# Tuning a helical minibinder against a nuclear transport factor 2 family protein

A strand tryptophan marked the binding site on this nuclear transport factor 2 family protein, amid valines and phenylalanines bordered by charged side chains. All structures and outcomes here were computed, and none was tested experimentally.

Target sequence: MTFSIRGEPLVSPVERRVPAIPYSDSQRRSGASDDALAECPPPDLLAVVEAKRMTNPRLEVLDRYMEGFRRSDHELVLSCLTDDVVWHVHGVRTTRGKEEFDTEIENADFEGSPELTVDRTFEVGDVFILTGTGVGHHKQAGRFAFVYSDLFTFRGDLIAEVESYVVPVG

Starting binder: RLSIMGIIYLKDVLAKAGYDPDDIDIVIDIIEEYGLAENLDSEEVEELAKELLEEVKRERERRQ

In silico complex, binder last:
Amino acid sequence: MTFSIRGEPLVSPVERRVPAIPYSDSQRRSGASDDALAECPPPDLLAVVEAKRMTNPRLEVLDRYMEGFRRSDHELVLSCLTDDVVWHVHGVRTTRGKEEFDTEIENADFEGSPELTVDRTFEVGDVFILTGTGVGHHKQAGRFAFVYSDLFTFRGDLIAEVESYVVPVG
Amino acid sequence: RLSIMGIIYLKDVLAKAGYDPDDIDIVIDIIEEYGLAENLDSEEVEELAKELLEEVKRERERRQ
Repeated sequence: MTFSIRGEPLVSPVERRVPAIPYSDSQRRSGASDDALAECPPPDLLAVVEAKRMTNPRLEVLDRYMEGFRRSDHELVLSCLTDDVVWHVHGVRTTRGKEEFDTEIENADFEGSPELTVDRTFEVGDVFILTGTGVGHHKQAGRFAFVYSDLFTFRGDLIAEVESYVVPVG
Repeated sequence: RLSIMGIIYLKDVLAKAGYDPDDIDIVIDIIEEYGLAENLDSEEVEELAKELLEEVKRERERRQ
């Protein structure tokens, strides 16, 4: 399989790359424990295994970031960012710092918050790439649909850089 | 100051109307730099941008 320059998702964000599944070992008893491991695999067993995996804190930050935009929740969005965050919106402008970022969370020409869907998530080192679709409601023209690709560079568990590519599709 | 989505929308509408993308970028930069969108709604900004784009085309044709 050949990757494109931007990469393509092979799995959904729900199936994160996590450490090996913990086993019920410790100081359980040997006999009964072995028999329990040979259980029939019901559908909820996979859900239980995934719930025991380590949570990826950067994915949780991205979830909060996207939800903040969906709700126009400035404090929620800003809580995901470093103080010196840079946002490059290609073809539009670049903001530097949380104060400038804050001025761009809402869009005055549009009513309400955008409808945002995350279609794909990729992780390469400290960079996450989200692609998806959005629908805004322009106050005069009505429905405005777009696709997007956002690259998030993390420093620790906070977003230090965002690169946005937004393409109208209507 | 135009919003991010406002600019994306405006560029899309102007490109679909057939204007040169490079001219569109310049005209939007002028509108922003000189505050020409102050107290204008989105429809008025679009009309202003079209007027400026037509002037650019006329000047280019006149000089070439």

The binder had 64 residues, so every higher number below belongs to the target. Its first helix laid Ile4 against target Trp87, with Met5, Ile8 and Tyr9 covering neighbouring hydrophobic surface. Each design was built on and compared with the best so far, called the template.

## R1W and S3Q

R1W with S3Q seemed to diminish predicted affinity sharply. In the binder's opening loop, Arg1 had formed a salt bridge with target Glu104, despite lying near the like-charged Arg93, and Ser3 had rested on Asn107. The variant could not be placed reliably. Tryptophan cannot keep that bridge, although either mutation could have been responsible.

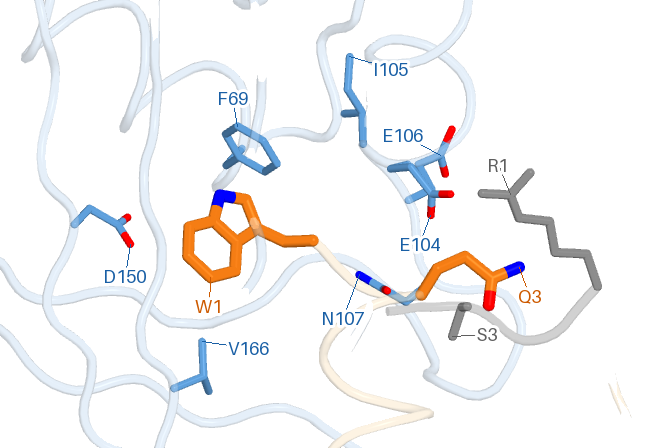
R1W and S3Q laid onto the template's pose near target Glu104 and Asn107, with old side chains gray, new ones orange and target residues blue. Dashes in these pictures mark polar contacts in a single prediction; the description keeps to bonds found in a majority of the models.

## D41T and S42H

Scoring D41T with S42H suggested poorer predicted binding. Binder loop residue Asp41 had grazed target Gln140, whereas Thr41 made no lasting contact. In the third helix, His42 stayed against target Asp109, as serine had, and added a hydrogen bond to it. These contacts did not readily explain the decline.

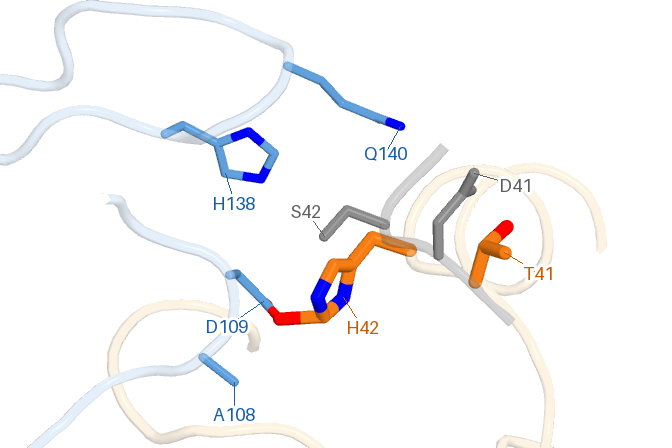
S42H and D41T near target Asp109, His138 and Gln140.

## Y9F, E43K and V45K

Y9F, E43K and V45K on the binder sent modelled binding up against the template. In the third helix, Lys45 formed a salt bridge with target Asp109, where valine had made no stable contact. Lys43 kept the backbone hydrogen bond to Gln140, and Phe9 retained tyrosine's contacts with His138, Ala141 and Phe144.

Binder Ile4 and Met5 lost their backbone bonds to Asn107, with Ile4 bonding to Glu104 instead. The new charge pair plausibly helped, but was not isolated. All three mutations were carried forward.

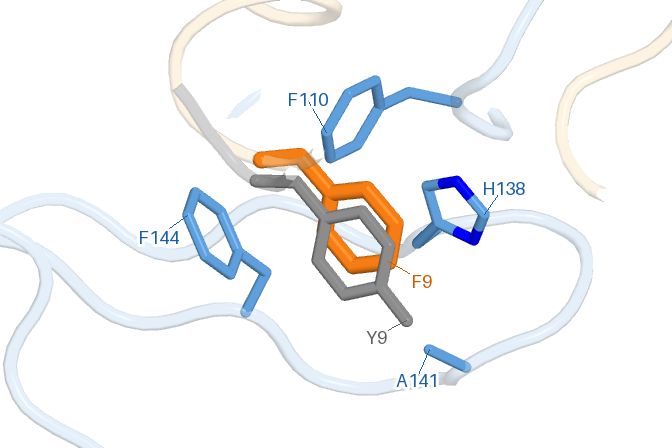
Y9F beside target Phe110, His138, Ala141 and Phe144.

## I4L and F9L

With I4L and F9L installed, the design was predicted to be a far inferior binder. In the first helix, Ile4 had nestled among target Trp87, Val89 and Val92, while Phe9 met His138 and Phe144. No dependable arrangement emerged for the variant. Since leucine is also hydrophobic, shape probably mattered at one or both positions.

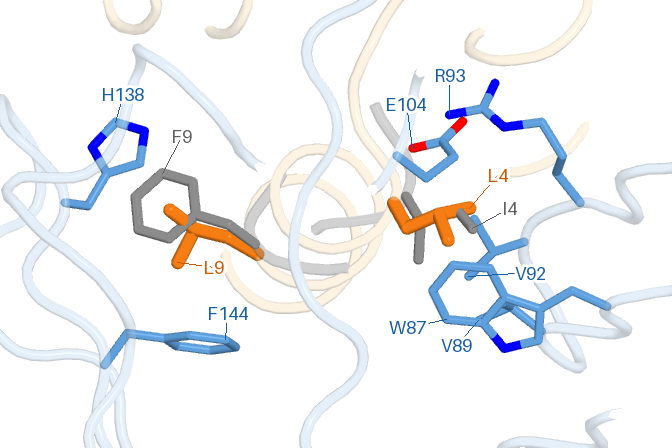
I4L and F9L with target Trp87, Val92, His138 and Phe144.

## I8Y and S42I

The computed outcome for I8Y with S42I, relative to the template, was a loss. Binder Tyr8 reached target Val89 and hydrogen-bonded to the His90 backbone, but gave up isoleucine's contact with Pro168. Ile42 lay against His138 and Gln140, surrendering serine's Asp109 contact and hydrogen bond to His138. Binder Phe9 also left His138. The new contacts apparently did not repay those lost.

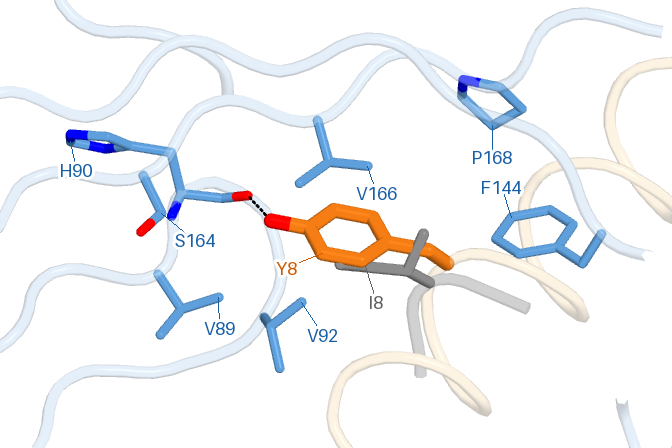
I8Y among target Val89, His90, Phe144 and Pro168.

## R1H, I4M and K11F

Following R1H, I4M and K11F, the target was expected to be bound far worse than by the template. The mutations replaced the binder's partner for Glu104, its branched side chain against Trp87, and the first-helix lysine that hydrogen-bonded to the Gly91 backbone. With the variant's placement uncertain, their effects could not be separated.

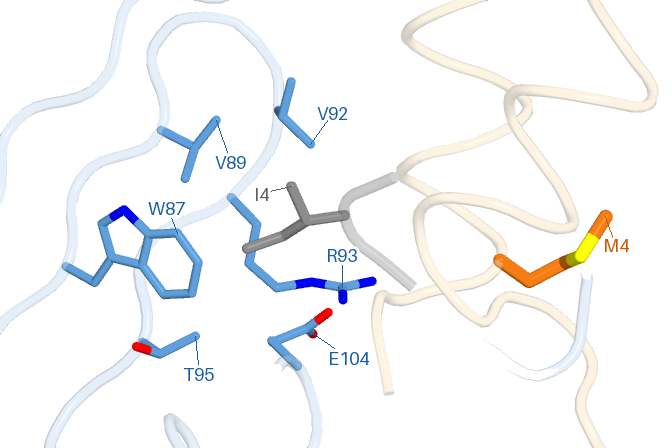
I4M laid onto the template's pose near target Trp87, Val89 and Val92.

## I8P and F9H

I8P with F9H appeared to weaken predicted affinity greatly. Binder Ile8 had covered target Val92, Phe144, Val166 and Pro168, with Phe9 alongside, and no trustworthy complex resulted without them. Proline lacks the backbone NH that a helix uses, and histidine is more polar than phenylalanine, so both the helix and its hydrophobic face may have suffered.

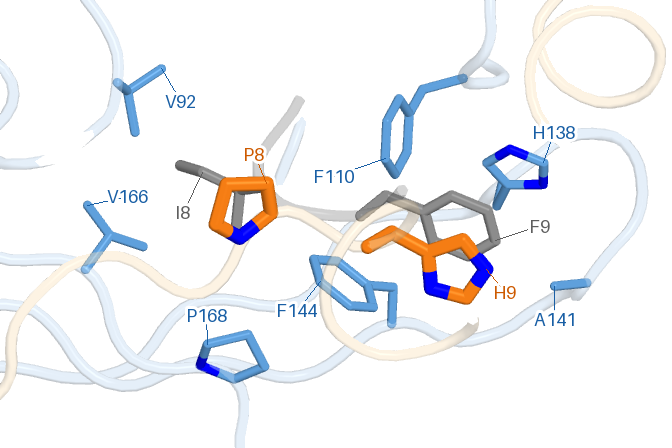
I8P and F9H overlaid on the template's pose near target Val92, His138 and Phe144.

## S3T, M5V and I8K

Evaluating S3T, M5V and I8K pointed to much poorer modelled binding. Binder Ser3 had hydrogen-bonded to target Asn107, and Met5 had reached Phe110, Phe144 and Phe146. The variant found no convincing position. Valine may have been too short, and Lys8 would have brought charge onto a nonpolar patch.

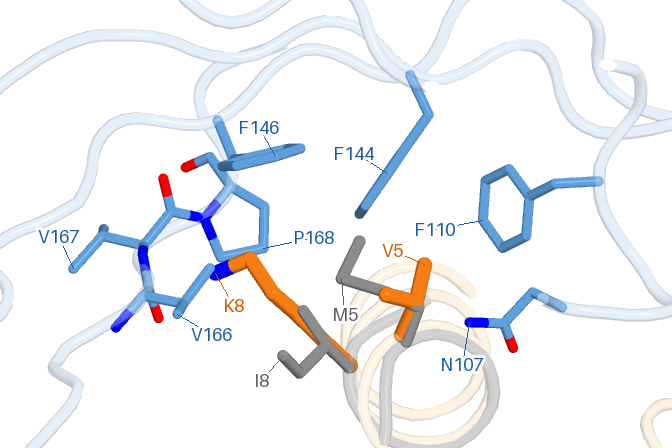
I8K and M5V laid onto the template's pose near target Phe110, Phe144, Phe146 and Val166.

## R1K and S3Y

R1K and S3Y on the binder brought predicted binding down from the template's level. Lys1 preserved the salt bridge to target Glu104 and stayed near the positive Arg93, but no longer rested against it. Tyr3 leaned on Asn107 without serine's hydrogen bond, and binder Met5 lost touch with Asn107. Any of these losses could have contributed.

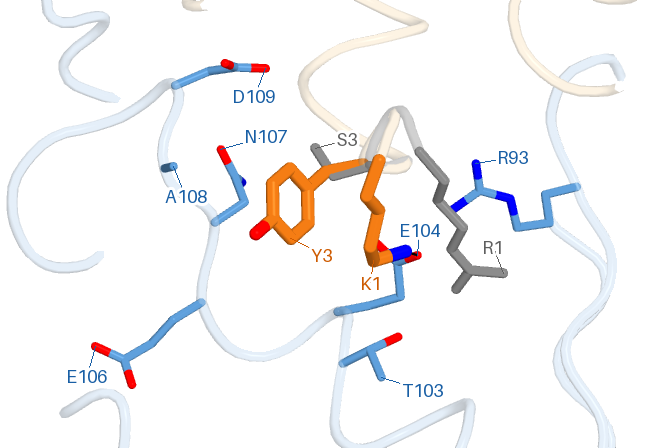
S3Y and R1K near target Arg93, Glu104 and Asn107.

## L2F and K45L

Carrying L2F and K45L, the binder was expected to prove greatly inferior. Loop residue Phe2 kept leucine's backbone hydrogen bond to target Arg93. Leu45, however, lost the salt bridge to Asp109, and binder Ser42 also parted from that aspartate. This suggested that the charge pair mattered, though a cost from Phe2 could not be excluded.

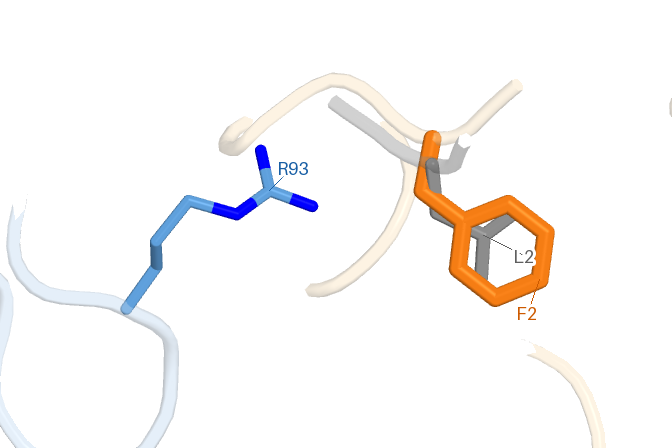
L2F beside target Arg93.

## I4E and E32S

Against the template, the predicted result for I4E with E32S was a large loss. Glu4 would have put a carboxylate where isoleucine met target Trp87 and its neighbouring valines. In the binder's second helix, Ser32 could not replace glutamate's salt bridge to Arg93. Either might explain why no well-defined complex emerged.

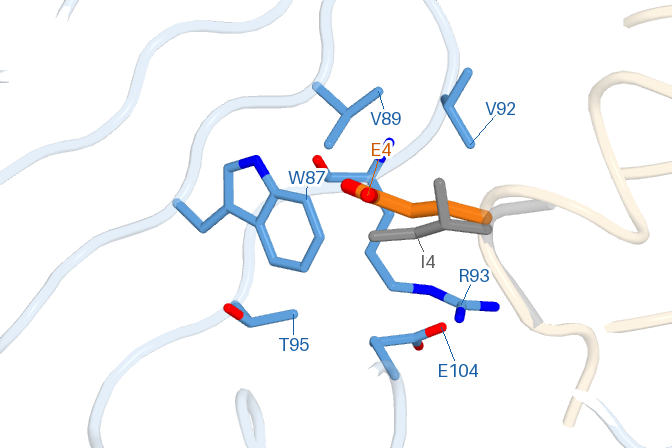
I4E overlaid on the template's pose among target Trp87, Val92 and Glu104.

## G6S and R58E

After G6S and R58E, the target was predicted to be bound better than by the template. In the first helix, Gly6 had only brushed the target loop carrying Asp109, whereas Ser6 hydrogen-bonded to that aspartate. Binder Lys43 exchanged its backbone bond to Gln140 for packing, and Ser42 lost its bond to His138.

Position 58, in the third helix, had no persistent target contact before or after. Ser6 was thus the likelier contributor, though an indirect effect of Glu58 remained possible. Both joined the template.

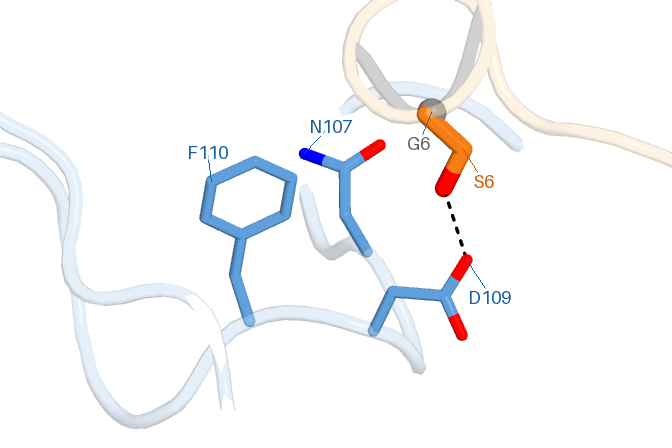
G6S beside target Asn107, Asp109 and Phe110.

## S6N and I8N

S6N with I8N seemed to cut computed affinity steeply. The binder lost the hydroxyl that bonded to target Asp109 and the hydrocarbon that covered Val92 and Val166, and its placement became unreliable. Asparagine at position 8 probably suited that nonpolar surface poorly, although Asn6 may also have hurt.

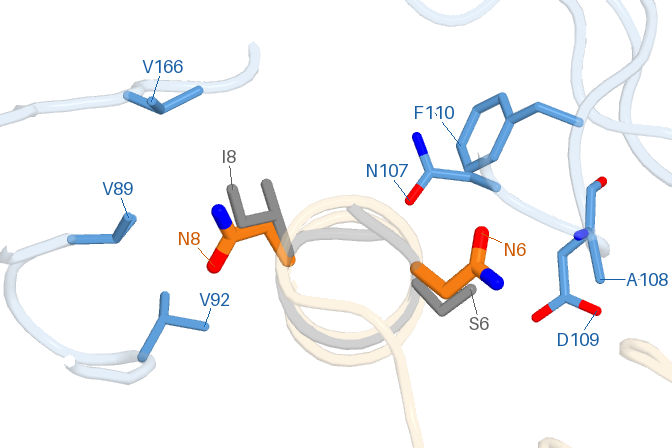
I8N and S6N laid onto the template's pose near target Val92, Asp109 and Val166.

## M5L and F9L

Assessing M5L with F9L indicated weaker predicted binding. Binder Leu5 still met target Phe110 and Phe146 and gained a backbone bond to Asn107, but lost methionine's contact with Phe144. Leu9 kept His138 and Phe144 but lost Ala141. The leucines apparently lacked reach. Because this design kept a defined pose with F9L, I4L became the stronger suspect in their earlier pairing, though the templates differed.

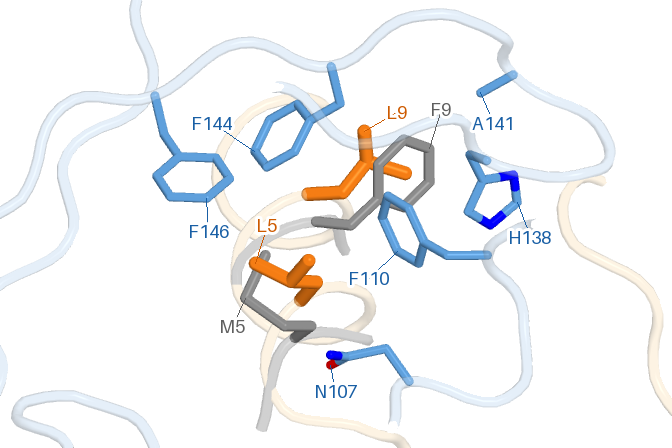
M5L and F9L near target Phe110, Ala141, Phe144 and Phe146.

## I4W, I7T and K11F

I4W, I7T and K11F on the binder put modelled binding far below the template's. Trp4 still touched target Trp87 and reached Phe146 and Val166, but abandoned Val89, Val92 and Arg93. Thr7 kept isoleucine's Val92 contact and added a hydrogen bond to Arg93, while Phe11 lost lysine's bond to Gly91. Binder Ile8 and Asp12 both left Phe144, suggesting that the first helix sat differently.

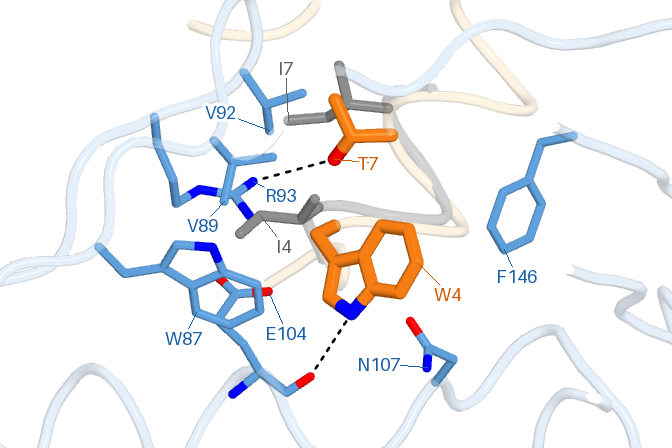
I4W and I7T among target Trp87, Val92, Arg93 and Phe146.

## S42A and E46I

With S42A and E46I in place, the design was predicted to be a superior binder. In the third helix, Ala42 stayed against target Asp109 without a hydroxyl, and Ile46 settled on Gln140, where glutamate had made no regular contact. Binder Phe9 also gained Phe110. Added packing, alanine's preference for helices and less negative charge facing the Asp109 region could each have helped. Both mutations were kept.

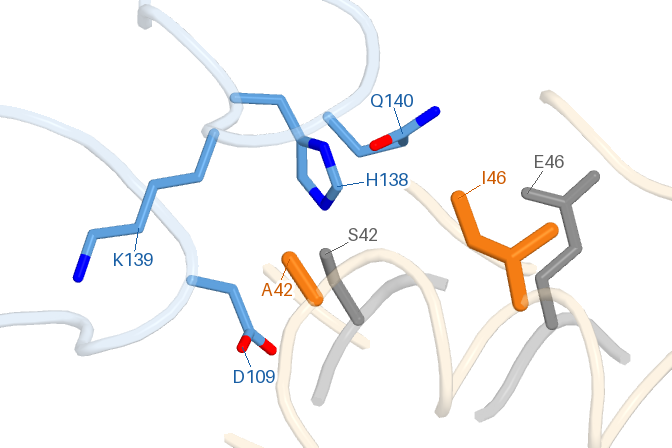
S42A and E46I near target Asp109, His138 and Gln140.

## The overall best design

The best design combined G6S, Y9F, S42A, E43K, V45K, E46I and R58E. It was predicted to bind far better than the starting binder, with a confidently modelled interface.

Final binder: RLSIMSIIFLKDVLAKAGYDPDDIDIVIDIIEEYGLAENLDAKEKIELAKELLEEVKEERERRQ

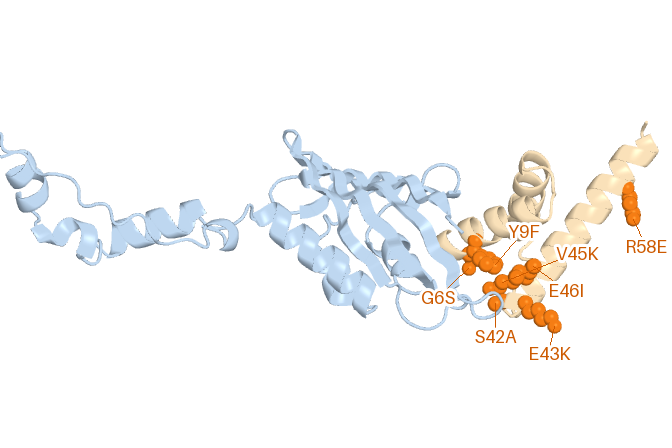
The whole final complex, with the target pale blue, the binder pale orange and side chains that differ from the start as orange spheres.

## What this target wanted from a binder

The predictions favored a closely fitted hydrophobic face on the binder's first helix: branched Ile4 against target Trp87, long Met5 among the phenylalanines, Ile8 across Val92 and Val166, and aromatic Phe9 by His138 and Phe144. Every design that replaced Ile4, Met5 or Ile8 fared worse, although each carried other mutations too.

Around that face, they favored serine at binder position 6 and lysine at 45 to engage target Asp109, a small residue at 42, and isoleucine at 46 against Gln140. Binder Arg1 and Glu32 by Arg93, Ser3 by Asn107 and Lys11 by Gly91 looked worth keeping. They argued against charged, polar or helix-breaking residues on the hydrophobic face, against bulk at position 42, and against treating leucine as a safe substitute in that face.